The site on this target sets two chemical problems side by side. One part is lined with aromatic rings, which favor large, greasy side chains. The other carries a cluster of acidic residues, which favor positive charge, though a few of the target's own arginines and lysines sit close by. A binder has to serve both without putting the wrong group in the wrong place.

The target is beta-lactamase from Helicobacter pylori, and the binder is a 63-residue minibinder. Every structure and every change in binding described here comes from a prediction model; these are reasonable guesses, and nothing has been measured.

Target sequence: MAEPNPEELFDLGMLSYDKQDFSKARKYFEKACGLNNGGGCGALGYLYDNGEGVEENLIKATQFYSKACGLKDGGGCFNLGRLYYFGEGVEKNLTKASQYFSKACGLNNSGGCGALGMQYEYGQGVKKNLIKATQFYSKACDLNNGRGCKNLGTLYYNGKGVEKDLTKADQYISKACKLGDQEACEALKEK

Starting binder sequence: MFRRRFADRFLRRFRRRVRRALRRGDKNAFSRADFAFVLFFLSEFDNIPPDEELLEDFRRYLR

Structure prediction before any mutation:
């Protein structure tokens, strides 16, 4: 058999992970990451983040997410942003969080778009800007992020950053519910 | 993307921090924005619903 390519190594890592063979999963992800597979690096970050097959080590999680992000893995960028947002394994830094969420969003990671939208809505690490919040929530919703759709609908409901529009609010909240956002589904039941 | 187990580990760490802040009366450890972000991150893990214990801990903390 020819040597597994980086994507095949990543897939083998995921299969091992599904069987809860975390030692084998780690070995496959290490090989994939060593061959510059961003998914493999991101998966290593997850193993250290969660303490699976290795002792939990948020410093190593940060290092592997950073490599994944540099390899254009949007999930790695998103998770690195999360670690900076909460100050886990790194000193809390909301400015760096926004920068990594922005990279994730540029890589079409819907979570990055939604998280960046929330930072603009709340003015965390960036100057509060409801127009930008609306724009990033809209992109998250276009990427089928249910919470992004719900947050966009809430802005239309309250007329924040956009002209109040209850019809659009209902449309976005309905989409959020169809995408599995339980709070959006509960909001629809109150009508 | 990643497994429900990852979300459970993230939730466990975060719940521990919230409960510690509650015991110490540390009202500056978390904000409503932090709670909204936790709900957002849970939705990223295949729309895993919020843990009812987490919701109750947040209600106590924000009270």

In the starting model, two binder helices do most of the work. Helix 1 brings arginines: Arg5 pairs with the target's Glu52, Arg13 with Asp49 and Glu88, and Arg17 with Glu88. Helix 2 brings aromatics: Phe37, Phe40 and Phe41 reach target residues such as Phe78, Tyr85, Phe86 and Met118. This design is the first reference, and a mutant replaces it only if it is predicted to bind better.

## Mutant 1: position 3

The mutant with glutamate in place of Arg3 is predicted to keep the affinity of the reference. Arg3, early in helix 1, has no steady contact with the target. Glu3 rests against the target's Tyr46, and its backbone hydrogen-bonds to that residue. Small contacts made by neighboring Phe2, Arg5 and Phe10 disappear, which may offset the gain. The reference stays as it was.

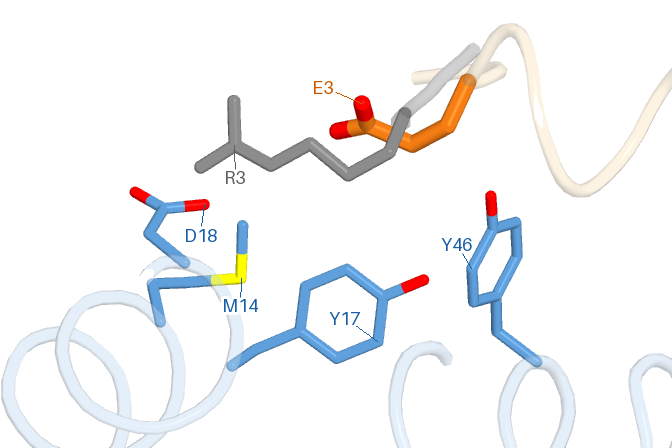
Glutamate in place of Arg3, with the target's Met14, Tyr17, Asp18 and Tyr46; the old side chain is gray, the new one orange and the target blue. Dashes in these pictures mark polar contacts in a single prediction; the discussion ignores those that don't recur across predictions.

## Mutant 2: position 34

Once leucine is introduced in place of Asp34, the binder becomes a much weaker one, according to the model. Asp34 sits in helix 2 and hydrogen-bonds to the target's Tyr85. The model finds no placement for Leu34 that it trusts, so there are no new contacts to read. A likely reason is that leucine's side chain has no polar group with which to replace that hydrogen bond. Asp34 stays.

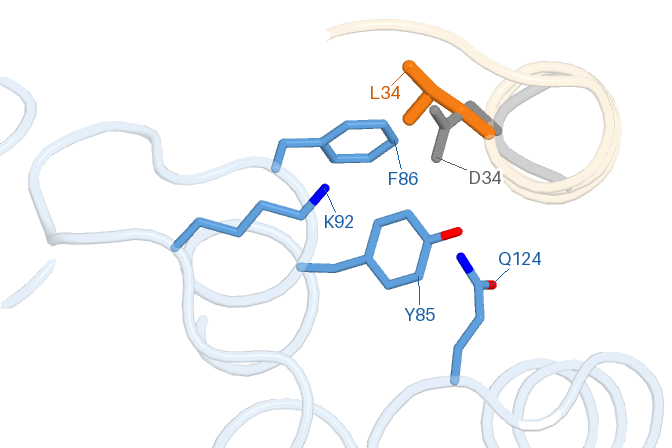
Leucine in place of Asp34, near the target's Tyr85, Phe86, Lys92 and Gln124.

## Mutant 3: positions 13 and 33

Logged: glutamine in place of Arg13 and proline in place of Ala33, with predicted affinity for the target worsened. In the reference, Arg13 forms salt bridges with the target's Asp49 and Glu88, while Ala33 lies against Tyr122 and Gln124. The mutant's pose is too uncertain to compare. Glutamine carries no charge to pair with those acids, and proline often disturbs a helix. Either could be responsible, and the pair doesn't separate them. Neither mutation is kept.

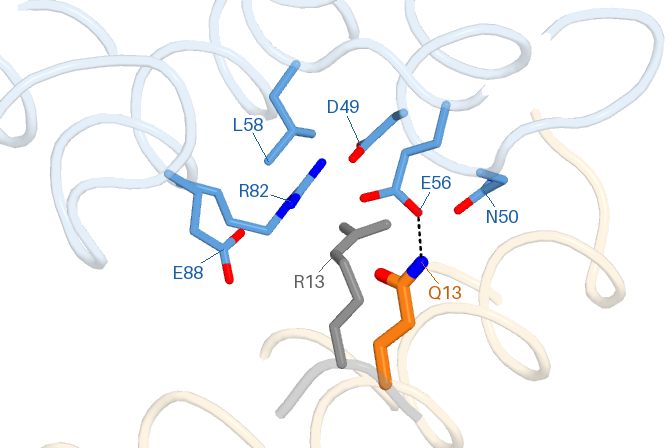
Glutamine in place of Arg13, with the target's Asp49, Asn50, Glu56, Leu58, Arg82 and Glu88.

## Mutant 4: positions 14 and 36

Following tyrosine in place of Phe14 and glutamate in place of Ala36, predicted binding to the target is essentially unaltered. Tyr14 still stacks against the target's Phe86, as Phe14 does, and Glu36 still rests on Tyr122, as Ala36 does. The only listed loss is a contact between Arg5 and Gln20. Keeping the aromatic ring at position 14 probably helps preserve the contact there. The reference doesn't change.

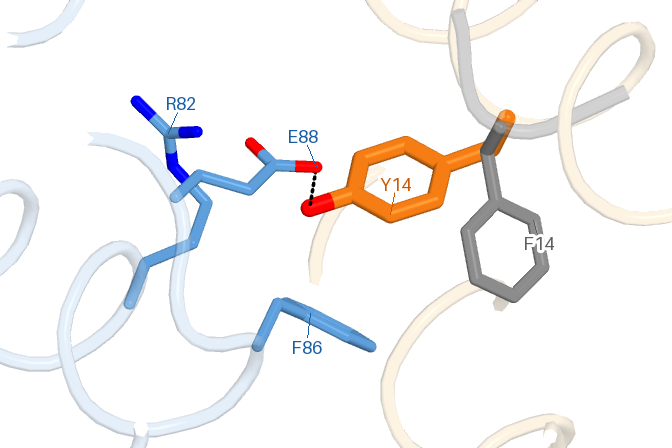
Tyrosine in place of Phe14, with the target's Arg82, Phe86 and Glu88.

## Mutant 5: positions 1 and 41

The mutant with glutamine in place of Met1 and methionine in place of Phe41 is expected to keep roughly the affinity of the reference. Gln1 makes only a glancing contact with the target's Tyr17. In helix 2, Phe41 touches Phe78, Arg82, Phe86 and Phe101, whereas Met41 keeps only the first two. The binder's Phe37 picks up Phe86 and Phe101 instead, which may compensate. Neither mutation is carried forward.

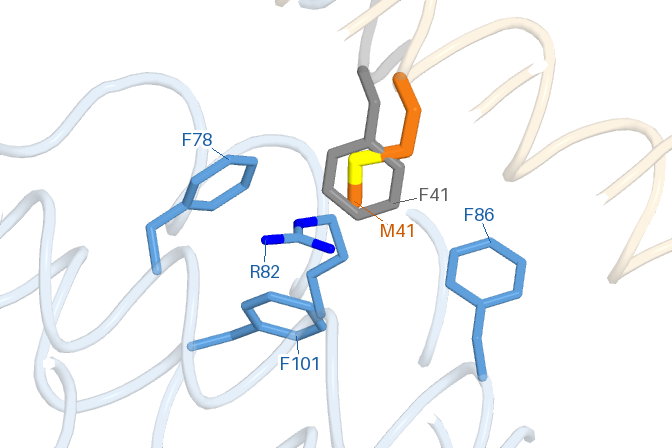
Methionine in place of Phe41, with the target's Phe78, Arg82, Phe86 and Phe101.

## Mutant 6: positions 6 and 43

Once valine replaces Phe6 and alanine replaces Ser43, the binder becomes a tighter one by prediction. Phe6, in helix 1, lies against the target's Tyr46, Asp49 and Arg82. The smaller Val6 keeps Tyr46, trades the other two for Asn50, and gains a backbone hydrogen bond to Asn50. In helix 2, Ser43 only grazes Arg147, while Ala43 settles against it. Both spots may suit compact, nonpolar side chains, though the two effects aren't separated. Val6 and Ala43 enter the reference.

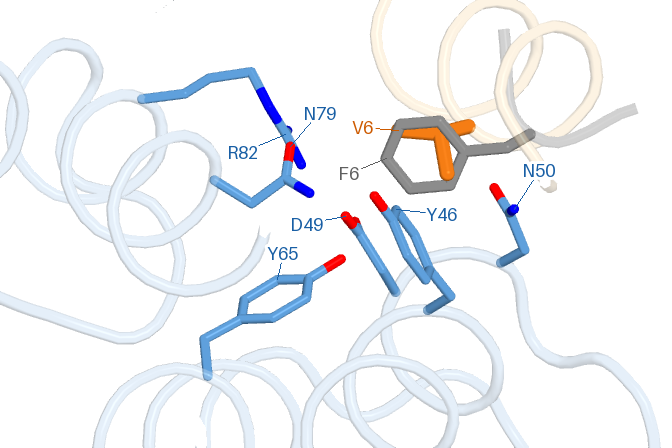
Valine in place of Phe6, with the target's Tyr46, Asp49, Asn50, Tyr65, Asn79 and Arg82.

## Mutant 7: positions 5 and 14

Logged: valine in place of Arg5 and glycine in place of Phe14, with predicted affinity for the target much worsened. Arg5 forms a salt bridge with the target's Glu52, and Phe14 covers Phe86. Valine has no charge and glycine has no side chain, so both contacts are probably hard to replace. The model offers no reliable pose to confirm this, and the two mutations can't be told apart. The reference stands.

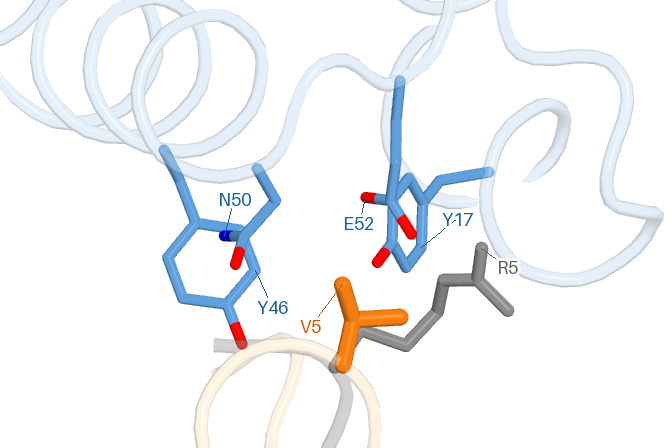
Valine in place of Arg5, with the target's Tyr17, Tyr46, Asn50 and Glu52.

## Mutant 8: positions 2, 40 and 44

Following methionine in place of Phe2, tyrosine in place of Phe40 and valine in place of Glu44, binding to the target is predicted to be enhanced. Met2 keeps all of Phe2's contacts, including the target's Met14, Phe29 and Tyr46. Tyr40 gives up Phe78 but hydrogen-bonds to Asn145 and to the backbone of Gly111 and Ala115. Glu44 had bonded to Asn145 itself; Val44 simply rests on Phe78. Elsewhere, the binder's Asp34 gains a salt bridge with Lys92. Tyrosine's hydroxyl plausibly helps, but the three mutations came together. All three join the reference.

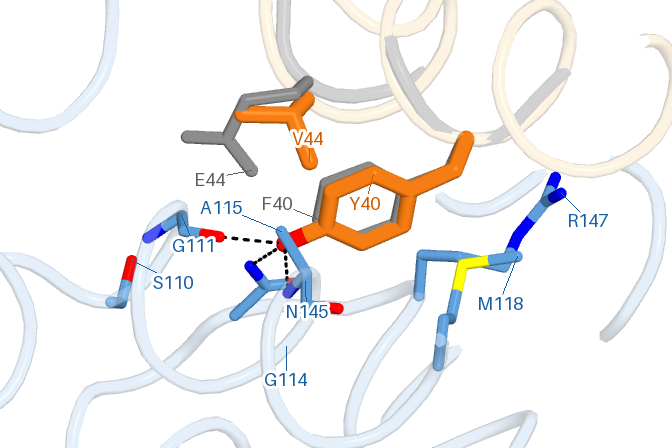
Tyrosine in place of Phe40 and valine in place of Glu44, with the target's Ser110, Gly111, Gly114, Ala115, Met118, Asn145 and Arg147.

## Mutant 9: positions 38 and 49

The mutant with alanine in place of Val38 and phenylalanine in place of Pro49 is predicted to hold about the same affinity as the reference. Val38, in helix 2, lies against the target's Phe86; the smaller Ala38 hardly reaches it. Phe49, in the loop after that helix, keeps Pro49's contact with Gln182 and adds Glu183. The added contact may make up for the lost one, but the pair leaves that open. Neither is kept.

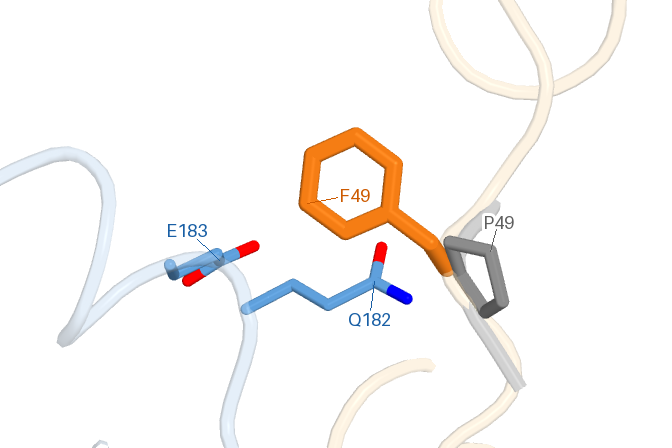
Phenylalanine in place of Pro49, with the target's Gln182 and Glu183.

## Mutant 10: position 41

Once leucine is introduced in place of Phe41, the binder becomes a weaker one in the model. Leu41 keeps the target's Phe78, Arg82 and Phe86 but not Phe101, which the binder's Phe37 now touches. A backbone hydrogen bond from Val6 to Asn50 also goes. Losing the aromatic ring is a tempting explanation, but an incomplete one: methionine at this position, paired with another mutation, came out level against an earlier reference. Phe41 stays.

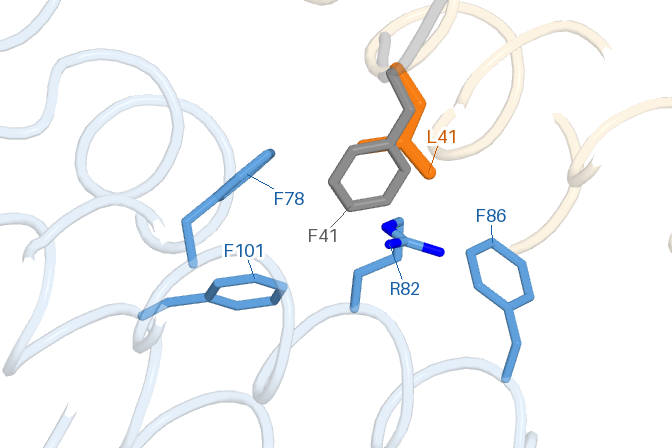
Leucine in place of Phe41, with the target's Phe78, Arg82, Phe86 and Phe101.

## Mutant 11: positions 5 and 36

Logged: leucine in place of Arg5 and leucine in place of Ala36, with predicted affinity for the target worsened. Leu5 still touches the target's Glu52 and adds Tyr17, but the salt bridge with Glu52 is gone. Leu36 rests on Tyr122, just as Ala36 does. The lost charge pairing is the likelier cause, though the bulkier Leu36 isn't ruled out. Arg5 and Ala36 remain in the reference.

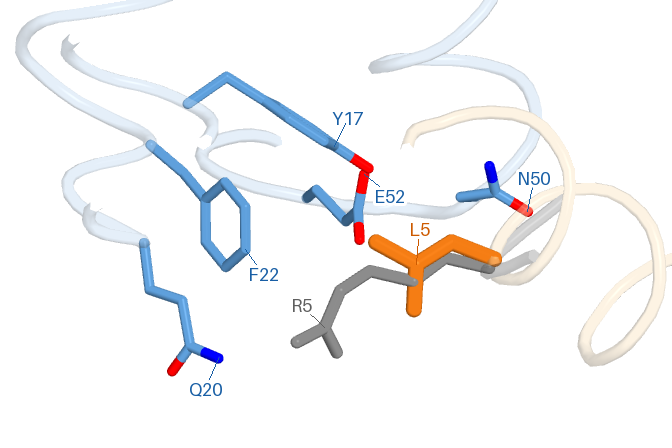
Leucine in place of Arg5, with the target's Tyr17, Gln20, Phe22, Asn50 and Glu52.

## Mutant 12: positions 2 and 41

Following phenylalanine in place of Met2 and leucine in place of Phe41, predicted binding to the target is reduced. Phe2 restores the starting residue, touches the same target residues as Met2, and gains a backbone hydrogen bond to Tyr46. Leu41 again lacks Phe101, and the salt bridge between the binder's Asp34 and Lys92 disappears. The result agrees with leucine's showing on its own at position 41, but says little about position 2. The reference is unchanged.

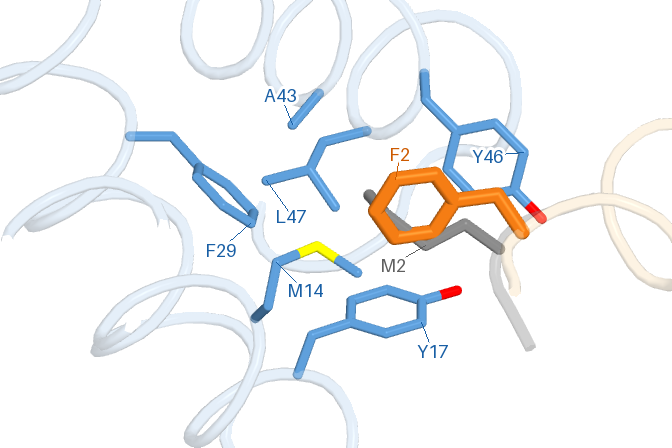
Phenylalanine in place of Met2, with the target's Met14, Tyr17, Phe29, Ala43, Tyr46 and Leu47.

## Mutant 13: position 3

The mutant with glutamate in place of Arg3, now tried in the updated reference, is predicted to gain affinity for the target. Arg3 only brushes the target's Tyr46, while Glu3 sits firmly against it. The same mutation made no clear difference in the starting design, so its value seems to depend on the surrounding residues. The contacts don't show why. Glu3 is carried forward.

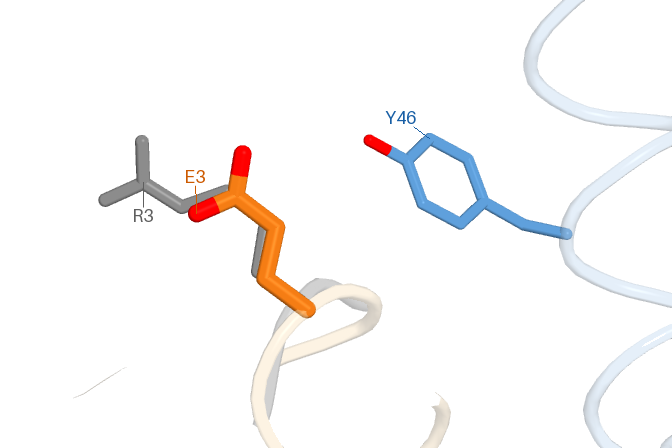
Glutamate in place of Arg3, with the target's Tyr46.

## Mutant 14: positions 1 and 45

Once serine replaces Met1 and tyrosine replaces Phe45, the binder becomes a tighter one by prediction. Ser1 makes less of the target's Tyr17 than Met1 does. In helix 2, Tyr45 keeps Phe45's contacts with Phe78 and Arg82 and adds hydrogen bonds to Asn79 and Arg82. Two hydrogen bonds to Asn50, from Arg9 and from the backbone of Val6, are lost. Tyrosine's added hydroxyl is the probable source of the gain, though serine's share is unknown. Both mutations join the reference.

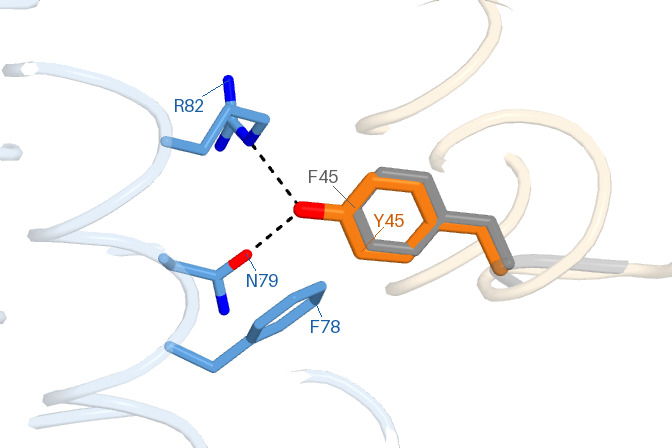
Tyrosine in place of Phe45, with the target's Phe78, Asn79 and Arg82.

## Mutant 15: positions 37, 39 and 51

Logged: leucine in place of Phe37, arginine in place of Leu39 and leucine in place of Asp51, with predicted affinity for the target much worsened. Leu37 keeps the target's Tyr85 and Met118 but drops Ala115 and Gln119. Arg39 forms a salt bridge with Glu183 yet lies near the like-charged Arg147. Leu51 hardly meets the target. The smaller side chain at 37 and the charge clash at 39 are both plausible causes, and nothing here divides the blame. None of the three is kept.

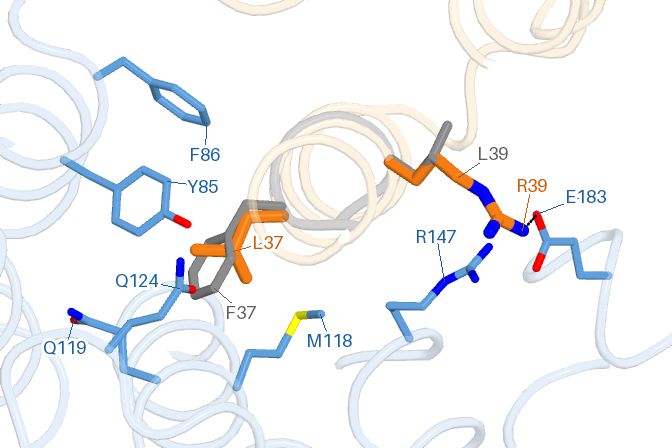
Leucine in place of Phe37 and arginine in place of Leu39, with the target's Tyr85, Phe86, Met118, Gln119, Gln124, Arg147 and Glu183.

## Mutant 16: positions 38 and 55

Following alanine in place of Val38 and aspartate in place of Leu55, predicted binding to the target is reduced. Ala38 again scarcely touches the target's Phe86. Position 55, in helix 3, has no steady target contact with either residue. Pro49 loses Gln182, while Asn47 gains a hydrogen bond to the backbone of Gly180. The smaller side chain at 38 may contribute, but a change within the binder itself could also matter. The reference holds.

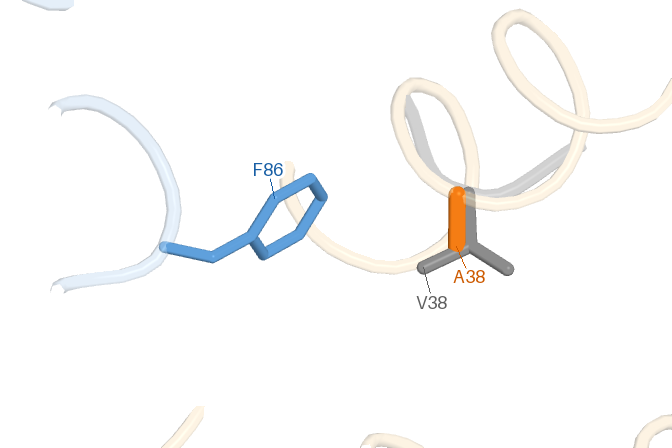
Alanine in place of Val38, with the target's Phe86.

## Mutant 17: positions 6, 14 and 43

The mutant with glutamate in place of Val6, leucine in place of Phe14 and phenylalanine in place of Ala43 is predicted to lose a great deal of affinity for the target. Val6 lies against the target's Tyr46, Asp49 and Asn50; Glu6 keeps only a backbone hydrogen bond to Tyr46. Leu14 still covers Phe86, and Phe43 spreads over Gly146, Arg147, Gly180 and Asp181. A negative charge near Asp49 is a likely problem, though the other two mutations may share in the loss. All three are dropped.

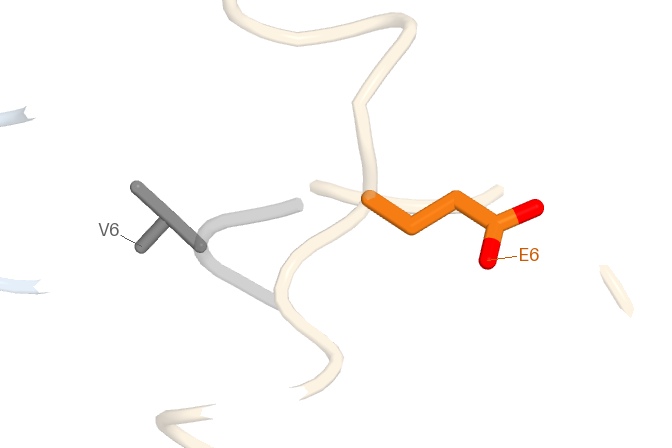
Glutamate in place of Val6, with the old binder laid onto the new pose; no target residue is close enough to be drawn.

## Mutant 18: positions 38 and 42

Once alanine replaces Val38 and valine replaces Leu42, the binder becomes a weaker one, the model suggests. Ala38 once more barely meets the target's Phe86, and position 42 has no steady target contact before or after. Hydrogen bonds to Asn50 from Arg9 and from the backbone of Val6 return, yet they don't rescue the prediction. Reduced cover over Phe86 may be part of the reason. The reference is kept.

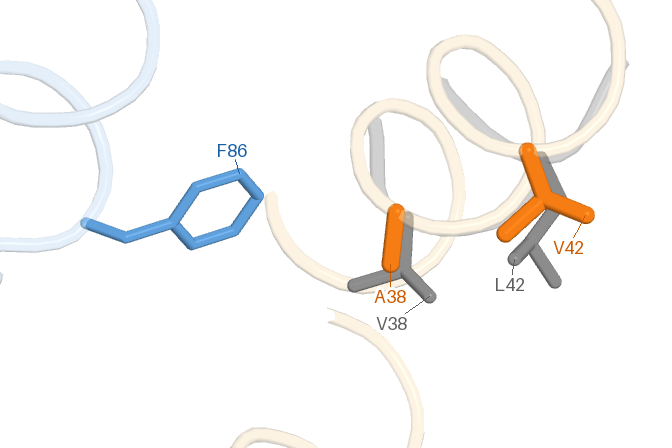
Alanine in place of Val38 and valine in place of Leu42, with the target's Phe86.

## The best design

The best design overall is the reference set by mutant 14. It differs from the start by Ser1, Met2, Glu3, Val6, Tyr40, Ala43, Val44 and Tyr45, and is predicted to bind far better than the starting design.

Final binder sequence: SMERRVADRFLRRFRRRVRRALRRGDKNAFSRADFAFVLYFLAVYDNIPPDEELLEDFRRYLR

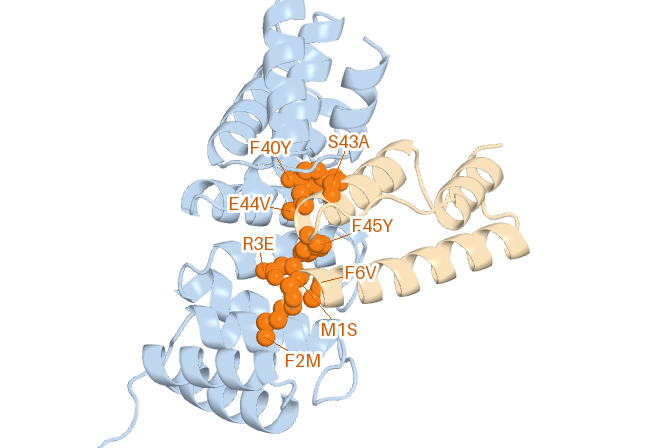
The whole final complex, with the target in pale blue, the binder in pale orange, and the side chains that differ from the start as orange spheres.

## What this target wants from a binder

On helix 1, the predictions favor positive charge facing the target's acids. Arg5 meets Glu52, and both uncharged replacements fare worse, though always alongside another mutation. Arg13 meets Asp49, Glu56 and Glu88, and its one replacement also came in a weaker pair. Position 6 favors a compact, nonpolar valine, and glutamate there belongs to a much weaker trio. At position 14, an aromatic ring over Phe86 looks safest: tyrosine is tolerated, while glycine and leucine appear only in much weaker combinations. Glutamate at position 3 helps in the later background, but not clearly in the first.

On helix 2, Asp34 is the clearest requirement, since leucine alone costs a great deal of predicted affinity. Phe41 is better than leucine, though methionine may pass. Phe37 and Val38 seem worth keeping at full size, with the caution that their smaller replacements were never tested alone. Tyrosines at 40 and 45 combine a ring with hydrogen bonding, and both arrived in predicted improvements.

The predictions therefore advise against removing charge opposite the target's acids, placing negative charge beside Asp49, or trimming the side chains that cover its aromatic residues. Where mutations came together, testing them singly would be the best next step.